Reading a nanobody interface through its variants

The target is a tRNA-splicing endonuclease subunit Sen15 domain-containing protein from Agaricomycetes incertae sedis, or possibly one domain of it: MCFFPQYTILSPYLARYPRSAGVIYQTYNDLLLAQQWSELEVVDLSFCQRVGFRGVRPEMDTRSYVVPCSLAEVLSMSWMQSAFEAFGEPQELYLAITSDDSSLVYYKLSLGMTKPPV

The binder is a nanobody (VHH) that starts from this sequence: QVQLVETGGGLVQPGGSLRLSCTASGFKFSYSKMYWVRQAPGKGLEWLSEISGDGGSTSYADSVKGRFTISRDNAKNTLYLQMNSLQPDDTAVYFCAKQGIYLVSSPPPNGYWGQGTQVTVSS

Predicted structure:
């Protein structure tokens, strides 16, 4: 297991956001090591009391955006709005949800609206 | 809380011009894509125009292209629609709108809308 590069890049944020440190660390390792994203950057999401990530998925040429969360958290609309705003309002972002058994599932959030019925 | 308020509607003669305003609050306006939509009497909603958060990208429905101009002033949290060469079939309630956030496995939300402003083009 490679943990020195992850610790160096993440350590100031893990200290700043101790309640989210576990989900931050697990998500970063999944994106970098398991999924092998490139150009992976840490983005401070202070309103959400954590960091998020942006990077390029394998075989893609566009950036994707990820916010680590635990399954136990309750997410408000203002929390999600702040996460989108911190990334510059991309069309989509992913919530990386970690459960108590350390499983990690990604959910896609999007900006959009239903046209009102005519 | 997202709030959108349209102003600037009124009665105008054919060939005339109006400028609509939409004042926004409760979100980071400069980051948000904004839309103008209208509803003519007895008809469905018609998407007219959209503008990116920084104002650098705009698009228009064919029905208004060349006559209407969308713009924004991010310092004033205000969206504008300049309407020129107005004709009677431009008579409608005009709304500004903003997208909502949704989980992709669910249907998209209705979005956030103002109350609308009436534009009447009549000789």
């Amino acid at each position: 297991m490679c943990f020195f590069p992850q610790y160096t890049i993440l350590s100031p944020y893990l200290a700043r956001y101790p309640r989210s440190a576990g989900v931050i660390y697990q998500t970063y390792n999944d994106l970098l090591l398991a999924q092998q994203w490139s150009e992976l950057e840490v983005v401070d999401l202070s309103f959400c009391q954590r960091v998020g990530f942006r990077g390029v998925r394998p075989e893609m040429d566009t950036r994707s955006y990820v916010v680590p969360c635990s399954l136990a958290e309750v997410l408000s609309m203002s929390w999600m709005q702040s996460a989108f705003e911190a990334f510059g309002e991309p069309q989509e972002l992913y919530l990386a949800i970690t459960s108590d058994d350390s499983s990690l599932v990604y959910y896609k959030l999007s900006l959009g609206m239903t046209k009102p019925p005519v | 809380q997202v709030q959108l308020v349209e102003t600037g509607g009124g009665l105008v003669q054919p060939g005339g011009s109006l400028r609509l305003s939409c004042t926004a609050s409760g979100f980071k306006f400069s980051y948000s894509k904004m839309y103008w939509v209208r509803q003519a009497p007895g008809k469905g909603l018609e998407w007219l125009s959209e503008i990116s958060g920084d104002g650098g990208s705009t698009s228009y429905a064919d029905s208004v292209k060349g006559r209407f101009t969308i713009s924004r002033d991010n310092a004033k949290n205000t969206l504008y629609l300049q309407m020129n060469s107005l004709q009677p079939d431009d008579t409608a309630v005009y709304f500004c709108a903003k997208q909502g956030i949704y989980l992709v496995s669910s249907p998209p939300p209705n979005g956030y809308w103002g109350q609308g402003t009436q534009v009447t083009v009549s000789s």

The site on the target spans a helix (M77, M80, Q81, F84, E85), the loop after it (G88, E89, Q91), a strand from Y107 to G112, and a tail from M113 to P117. Numbering is sequential along each chain and follows no antibody scheme. Every structure and binding effect described here is computed, not measured.

What does G100->A + V104->T do in the binder's CDR3? The starting design has no reliable modelled position on the target, so neither old residue has known partners. Predicted binding is reduced, and the start remains the current lead. The variant cannot be placed reliably either, so contacts offer no explanation.

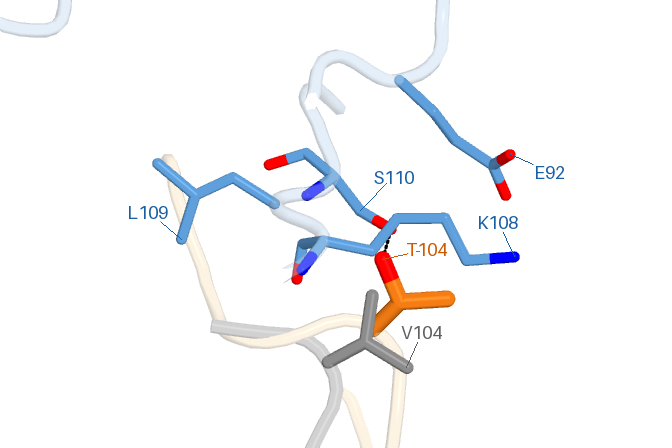
V104->T near target E92, K108, L109 and S110, with the old side chain gray, the new one orange and target residues blue. Dashes in these pictures mark polar contacts in a single prediction; the description keeps to bonds found in a majority of the models.

How does K28->I + Y31->V fare in CDR1? Again, the old residues have no dependable contacts. Predicted affinity rises sharply, and this variant becomes the current lead. Binder I28 rests against target E85 and hydrogen-bonds to it through the backbone, while V31 fits against target E85, G88 and E89. Compact branched side chains may suit the end of this helix, though the step does not separate their contributions.

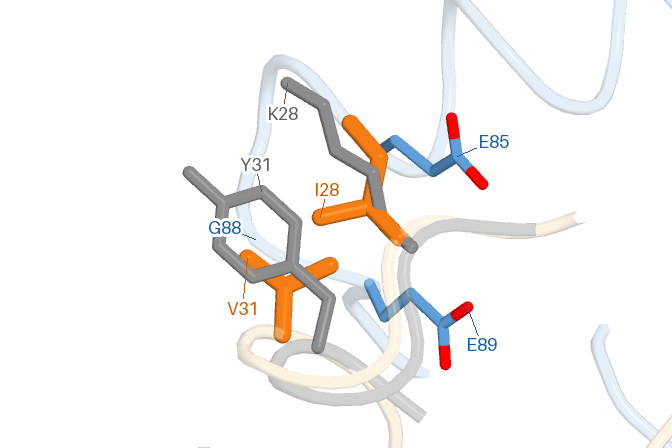
K28->I + Y31->V beside target E85, G88 and E89.

What follows from N110->V in CDR3, where the asparagine hydrogen-bonds to target T114? Predicted binding is improved, and the replacement is carried forward. Valine gives up that bond and lies against target P116. A nonpolar contact with the proline ring is probably worth more here than a hydrogen bond for which water competes.

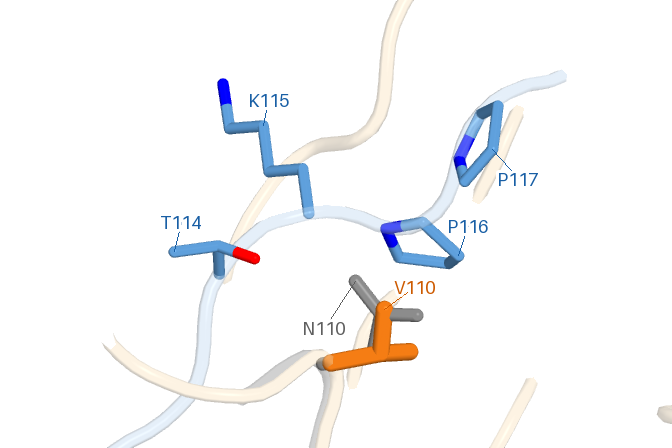
N110->V alongside target T114, K115, P116 and P117.

And next door, with P109->A? This binder proline sits against target G112, and its backbone hydrogen-bonds with target T114. Predicted affinity falls steeply, so proline stays. Alanine keeps the backbone bonding but loses the G112 contact, which suggests that the ring matters for its fit, its stiffening of CDR3, or both.

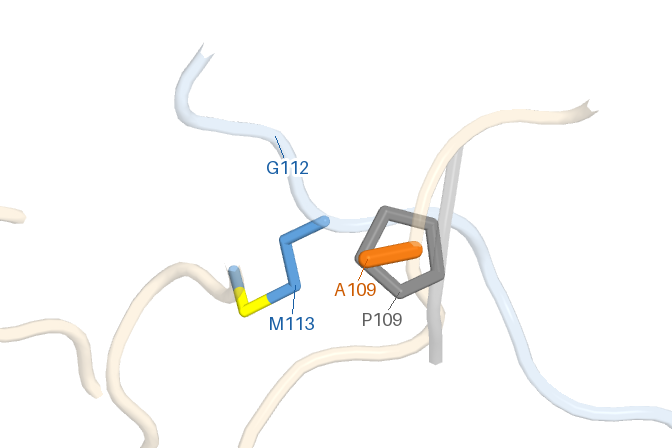
P109->A with target G112 and M113.

What is the effect of Y35->G at the end of CDR1? The tyrosine leans on target M113. The replacement is predicted to be very harmful and is dropped. No convincing bound arrangement remains, plausibly because glycine offers the methionine no surface and also loosens the nanobody's own strand.

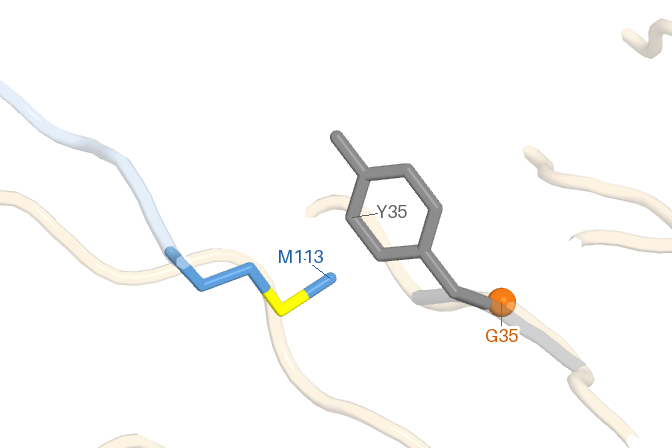
Y35->G by target M113, with the variant overlaid on the earlier design's pose.

How does CDR3 respond to I101->G? The isoleucine reaches M77, M80, Q81 and F84 on the target's helix and L109 on its strand. Predicted binding is greatly reduced, and the current lead stands. The variant has no settled position on the target. The likely cause is that this largely hydrophobic patch needs a substantial side chain to cover it.

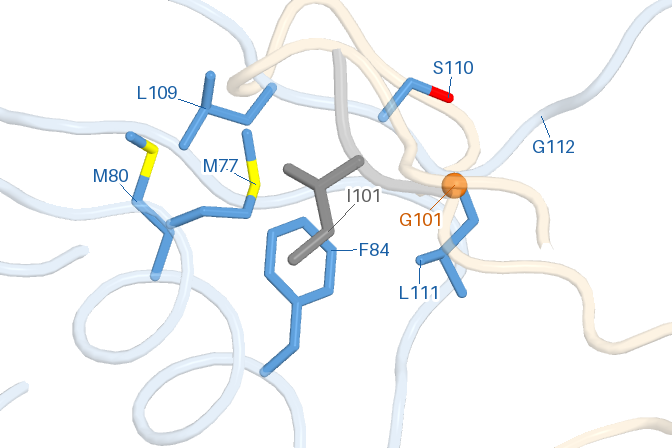
I101->G overlaid on the earlier design's pose, among target residues including M77, M80, F84 and L109.

What about S105->G, at a CDR3 serine with no lasting target contact? This replacement is expected to enhance affinity, and it joins the current lead. Glycine has no steady partner either, so contacts do not explain the gain. Its wider range of backbone angles may let the loop turn more easily.

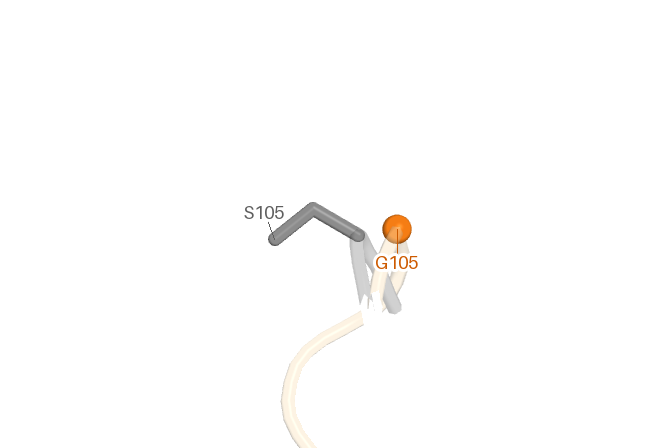
S105->G, with no target residue near enough to draw.

What comes of V31->Y + Q99->I? In CDR1, V31 meets target E85, G88 and E89, and in CDR3, Q99 lies along target L111, G112 and M113. Predicted affinity falls a long way, and neither replacement is kept. The complex can no longer be modelled reliably. Restoring the bulky starting tyrosine may undo part of the earlier gain, but a branched isoleucine could also fit poorly against the strand.

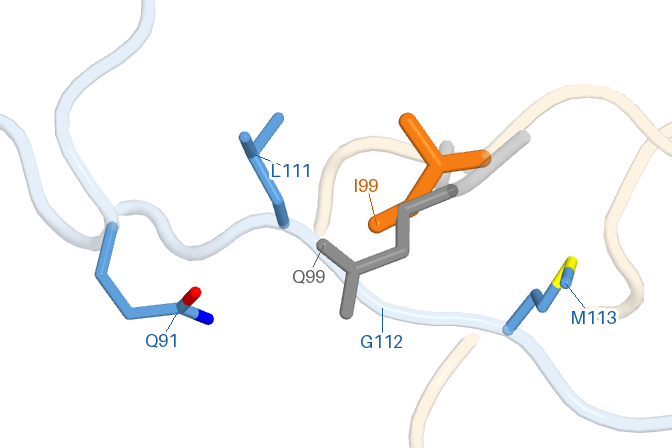
Q99->I beside target Q91, L111, G112 and M113.

How does S32->R turn out, given that this CDR1 serine hydrogen-bonds to target E89? It is expected to reduce affinity severely, so serine remains. The variant finds no dependable placement. Although arginine could in principle pair with glutamate, its length may be too much for the space, and binder K98 may already satisfy that charge.

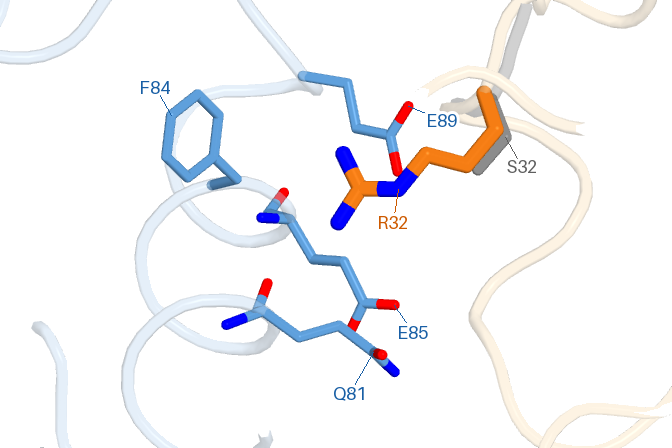
S32->R laid onto the earlier design's pose, near target Q81, F84, E85 and E89.

What happens with F27->S + Y102->L? F27 in CDR1 only grazes target Q81 and E85. Y102 in CDR3 covers target S110, L111 and G112, with a backbone-to-backbone hydrogen bond to S110. The pair is predicted to be highly harmful and is set aside. No trustworthy complex emerges. Losing a flat ring over the strand is a plausible cause, but the serine may share the blame.

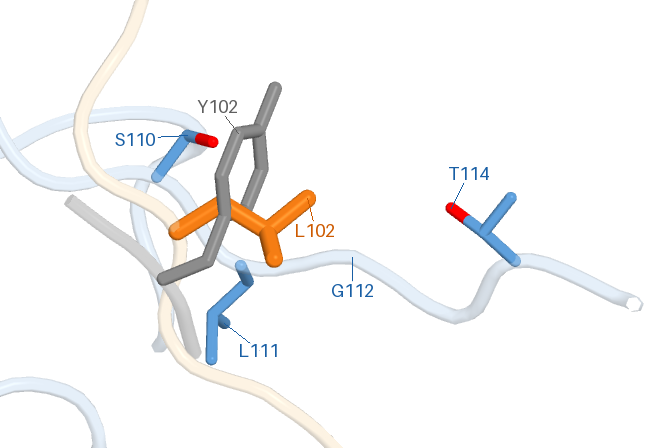
Y102->L with target S110, L111, G112 and T114.

What if the replacement is F27->T alone, at that same light contact with target Q81 and E85? Predicted binding is essentially unchanged, and the current lead keeps phenylalanine. Threonine forms a hydrogen bond to target E85, which may offset whatever the ring provides. An aromatic side chain appears optional here.

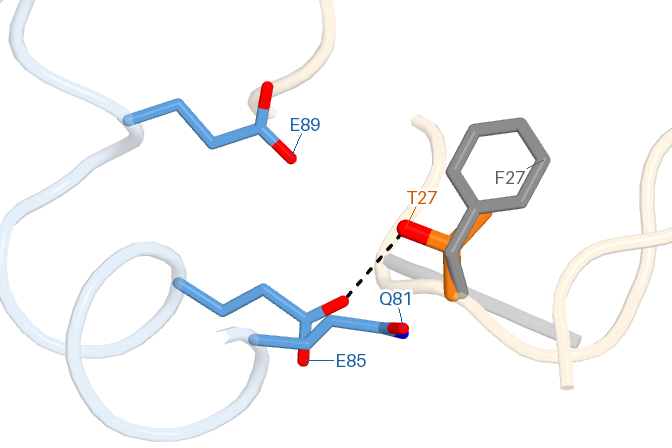
F27->T near target Q81, E85 and E89.

How does I28->N compare? The CDR1 isoleucine touches target E85 and bonds to it through the backbone. The replacement is predicted to be harmless, though it is not adopted. Asparagine preserves both interactions, so this position seems to depend more on backbone placement than on a hydrophobic side chain.

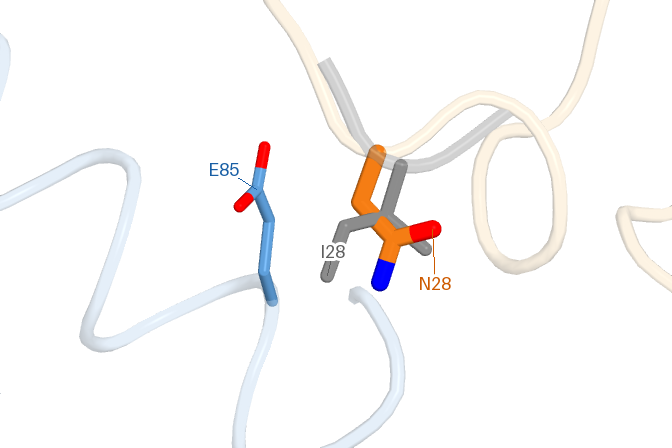
I28->N next to target E85.

What does a positive charge do in F27->K, where the binder's ring brushes target Q81 and E85? Predicted affinity falls sharply, and lysine is not retained. With no reliable complex to inspect, the cause is uncertain. Since threonine is tolerated, losing the ring cannot be the whole reason. A long charged side chain may disturb the shape of CDR1 despite the nearby glutamate.

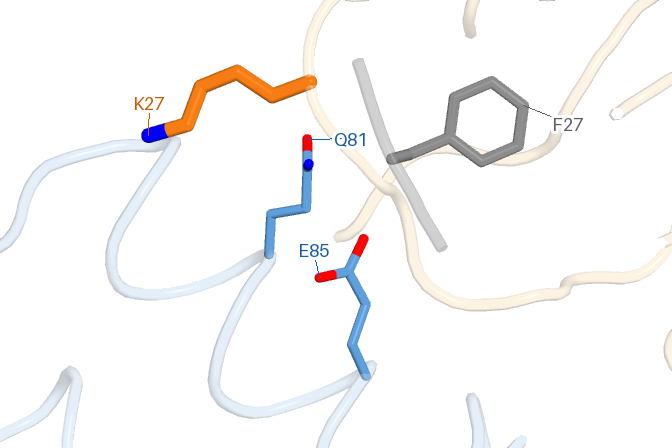
F27->K superimposed on the earlier design's pose, with target Q81 and E85.

Where does G111->K take the design? This CDR3 glycine makes only glancing contact with target M113. Predicted binding is strongly reduced, leaving the current lead as it is. The variant lacks a clear binding position, perhaps because there is no room for a side chain or because the loop needs glycine's backbone freedom.

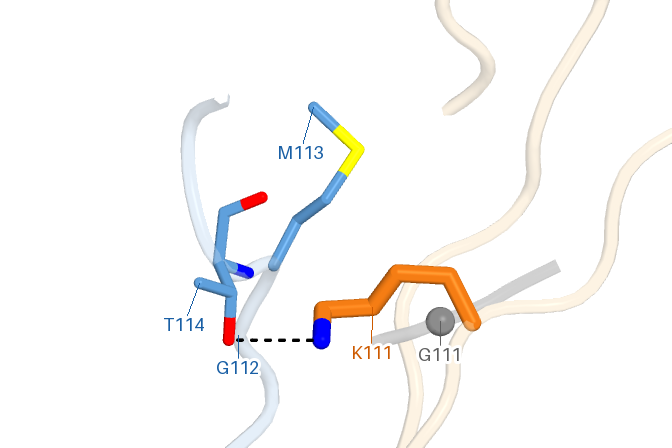
G111->K beside target G112, M113 and T114.

What results from I101->Y + P108->N in CDR3? I101 contacts target M77, M80, Q81, F84 and L109, while P108 rests on target M113 and T114. Predicted binding is about the same, and the pair is not taken up. Tyrosine keeps the helix contacts, trades target L109 for L111, and reaches target E89 with a hydrogen bond, while binder S32 loses its own bond to E89. Binder N108 retains only target T114, and binder W113 gains contact with target M113. Gains and losses may be cancelling.

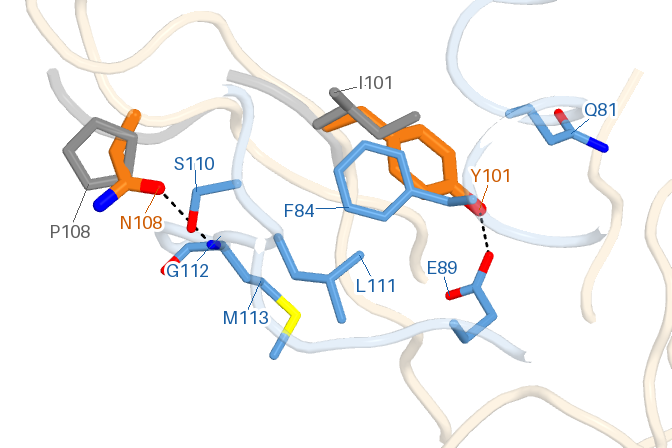
I101->Y + P108->N among target residues including Q81, F84, E89, L111 and M113.

How does the nonpolar replacement G111->I behave, where the binder's glycine skims target M113? It is expected to reduce affinity greatly, so glycine stays. As with lysine, the binder cannot be placed with confidence. Similar results for charged and hydrophobic side chains point to crowding or backbone geometry more than to charge.

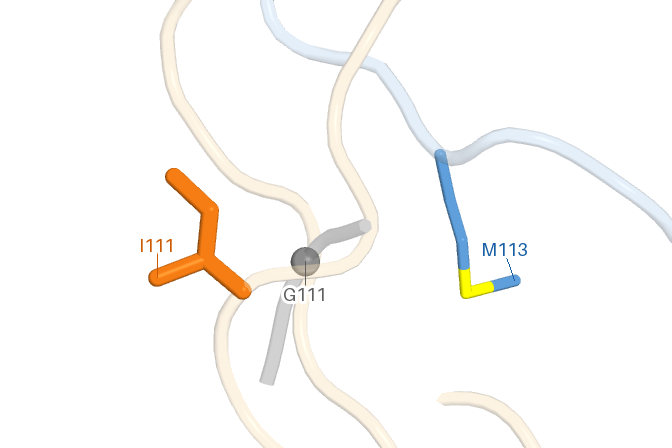
G111->I next to target M113.

What does P108->N do by itself, at the binder proline lying on target M113 and T114? Predicted affinity falls, and proline is retained. Asparagine makes only faint contact with target G112 and T114, so the ring probably fits the tail better. This step also implies that Y101 compensates for N108 when the two come together.

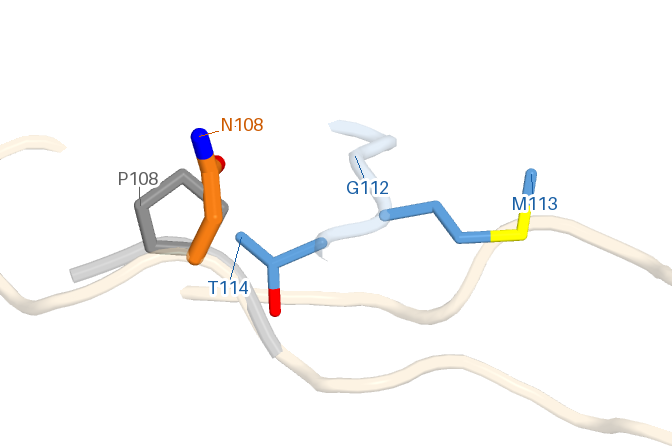
P108->N with target G112, M113 and T114.

How does I28->Y + I101->V play out? Binder I28 touches target E85 and bonds to it through the backbone, and I101 spans the target's helix and L109. The pair is predicted to be harmful, and the current lead holds. Y28 still touches E85 but loses the bond, and the shorter V101 no longer reaches target M77. Binder G26 also loses its backbone bond to target Q81, and binder V31 its contact with target E89. New hydrogen bonds join binder K33 to target E89 and binder Y112 to target Q81, and binder V104 meets target L109. These apparently fail to compensate, and neither replacement can be blamed alone.

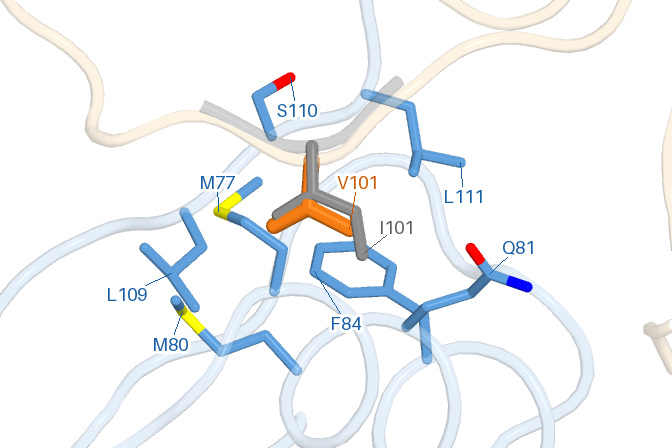
I101->V amid target residues including M77, M80, Q81, F84 and L109.

The best design overall carries K28->I + Y31->V + S105->G + N110->V. Its predicted binding is greatly improved over the start, and its interface is modelled with confidence. Its sequence is: QVQLVETGGGLVQPGGSLRLSCTASGFIFSVSKMYWVRQAPGKGLEWLSEISGDGGSTSYADSVKGRFTISRDNAKNTLYLQMNSLQPDDTAVYFCAKQGIYLVGSPPPVGYWGQGTQVTVSS

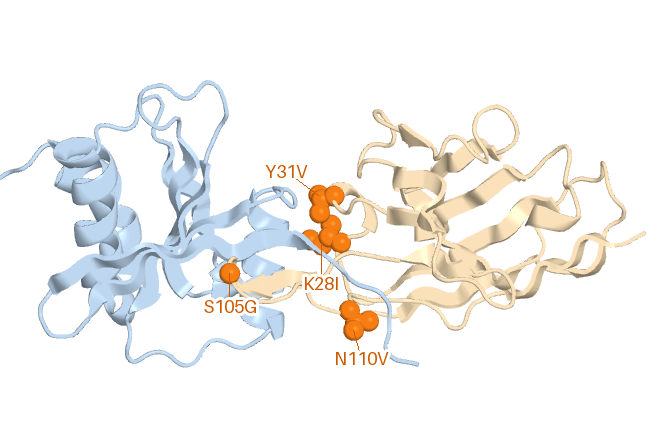
The whole final complex, with the target pale blue, the binder pale orange and side chains that differ from the start as orange spheres.

What, then, does this target want from a binder? The predictions favor a CDR3 that runs along the target's strand and tail, with binder G100, Y102, V104 and P109 bonding backbone to backbone with target G112, S110, K108 and T114, respectively. They favor a sizeable, mostly hydrophobic side chain at binder position 101, either isoleucine or possibly tyrosine, along with prolines at 108 and 109, valine at 110 against target P116, and glycines at 105 and 111.

Around that core, they favor binder Y35 against target M113, a compact V31 by the end of the helix, and a small S32 hydrogen-bonded to target E89, which also forms a salt bridge with binder K98. Binder position 27 accepts phenylalanine or threonine, and 28 accepts isoleucine or asparagine. The predictions argue against cutting binder positions 35 or 101 down to glycine, adding bulk at 111, or placing long positive side chains at 27 or 32 merely because target glutamates lie nearby.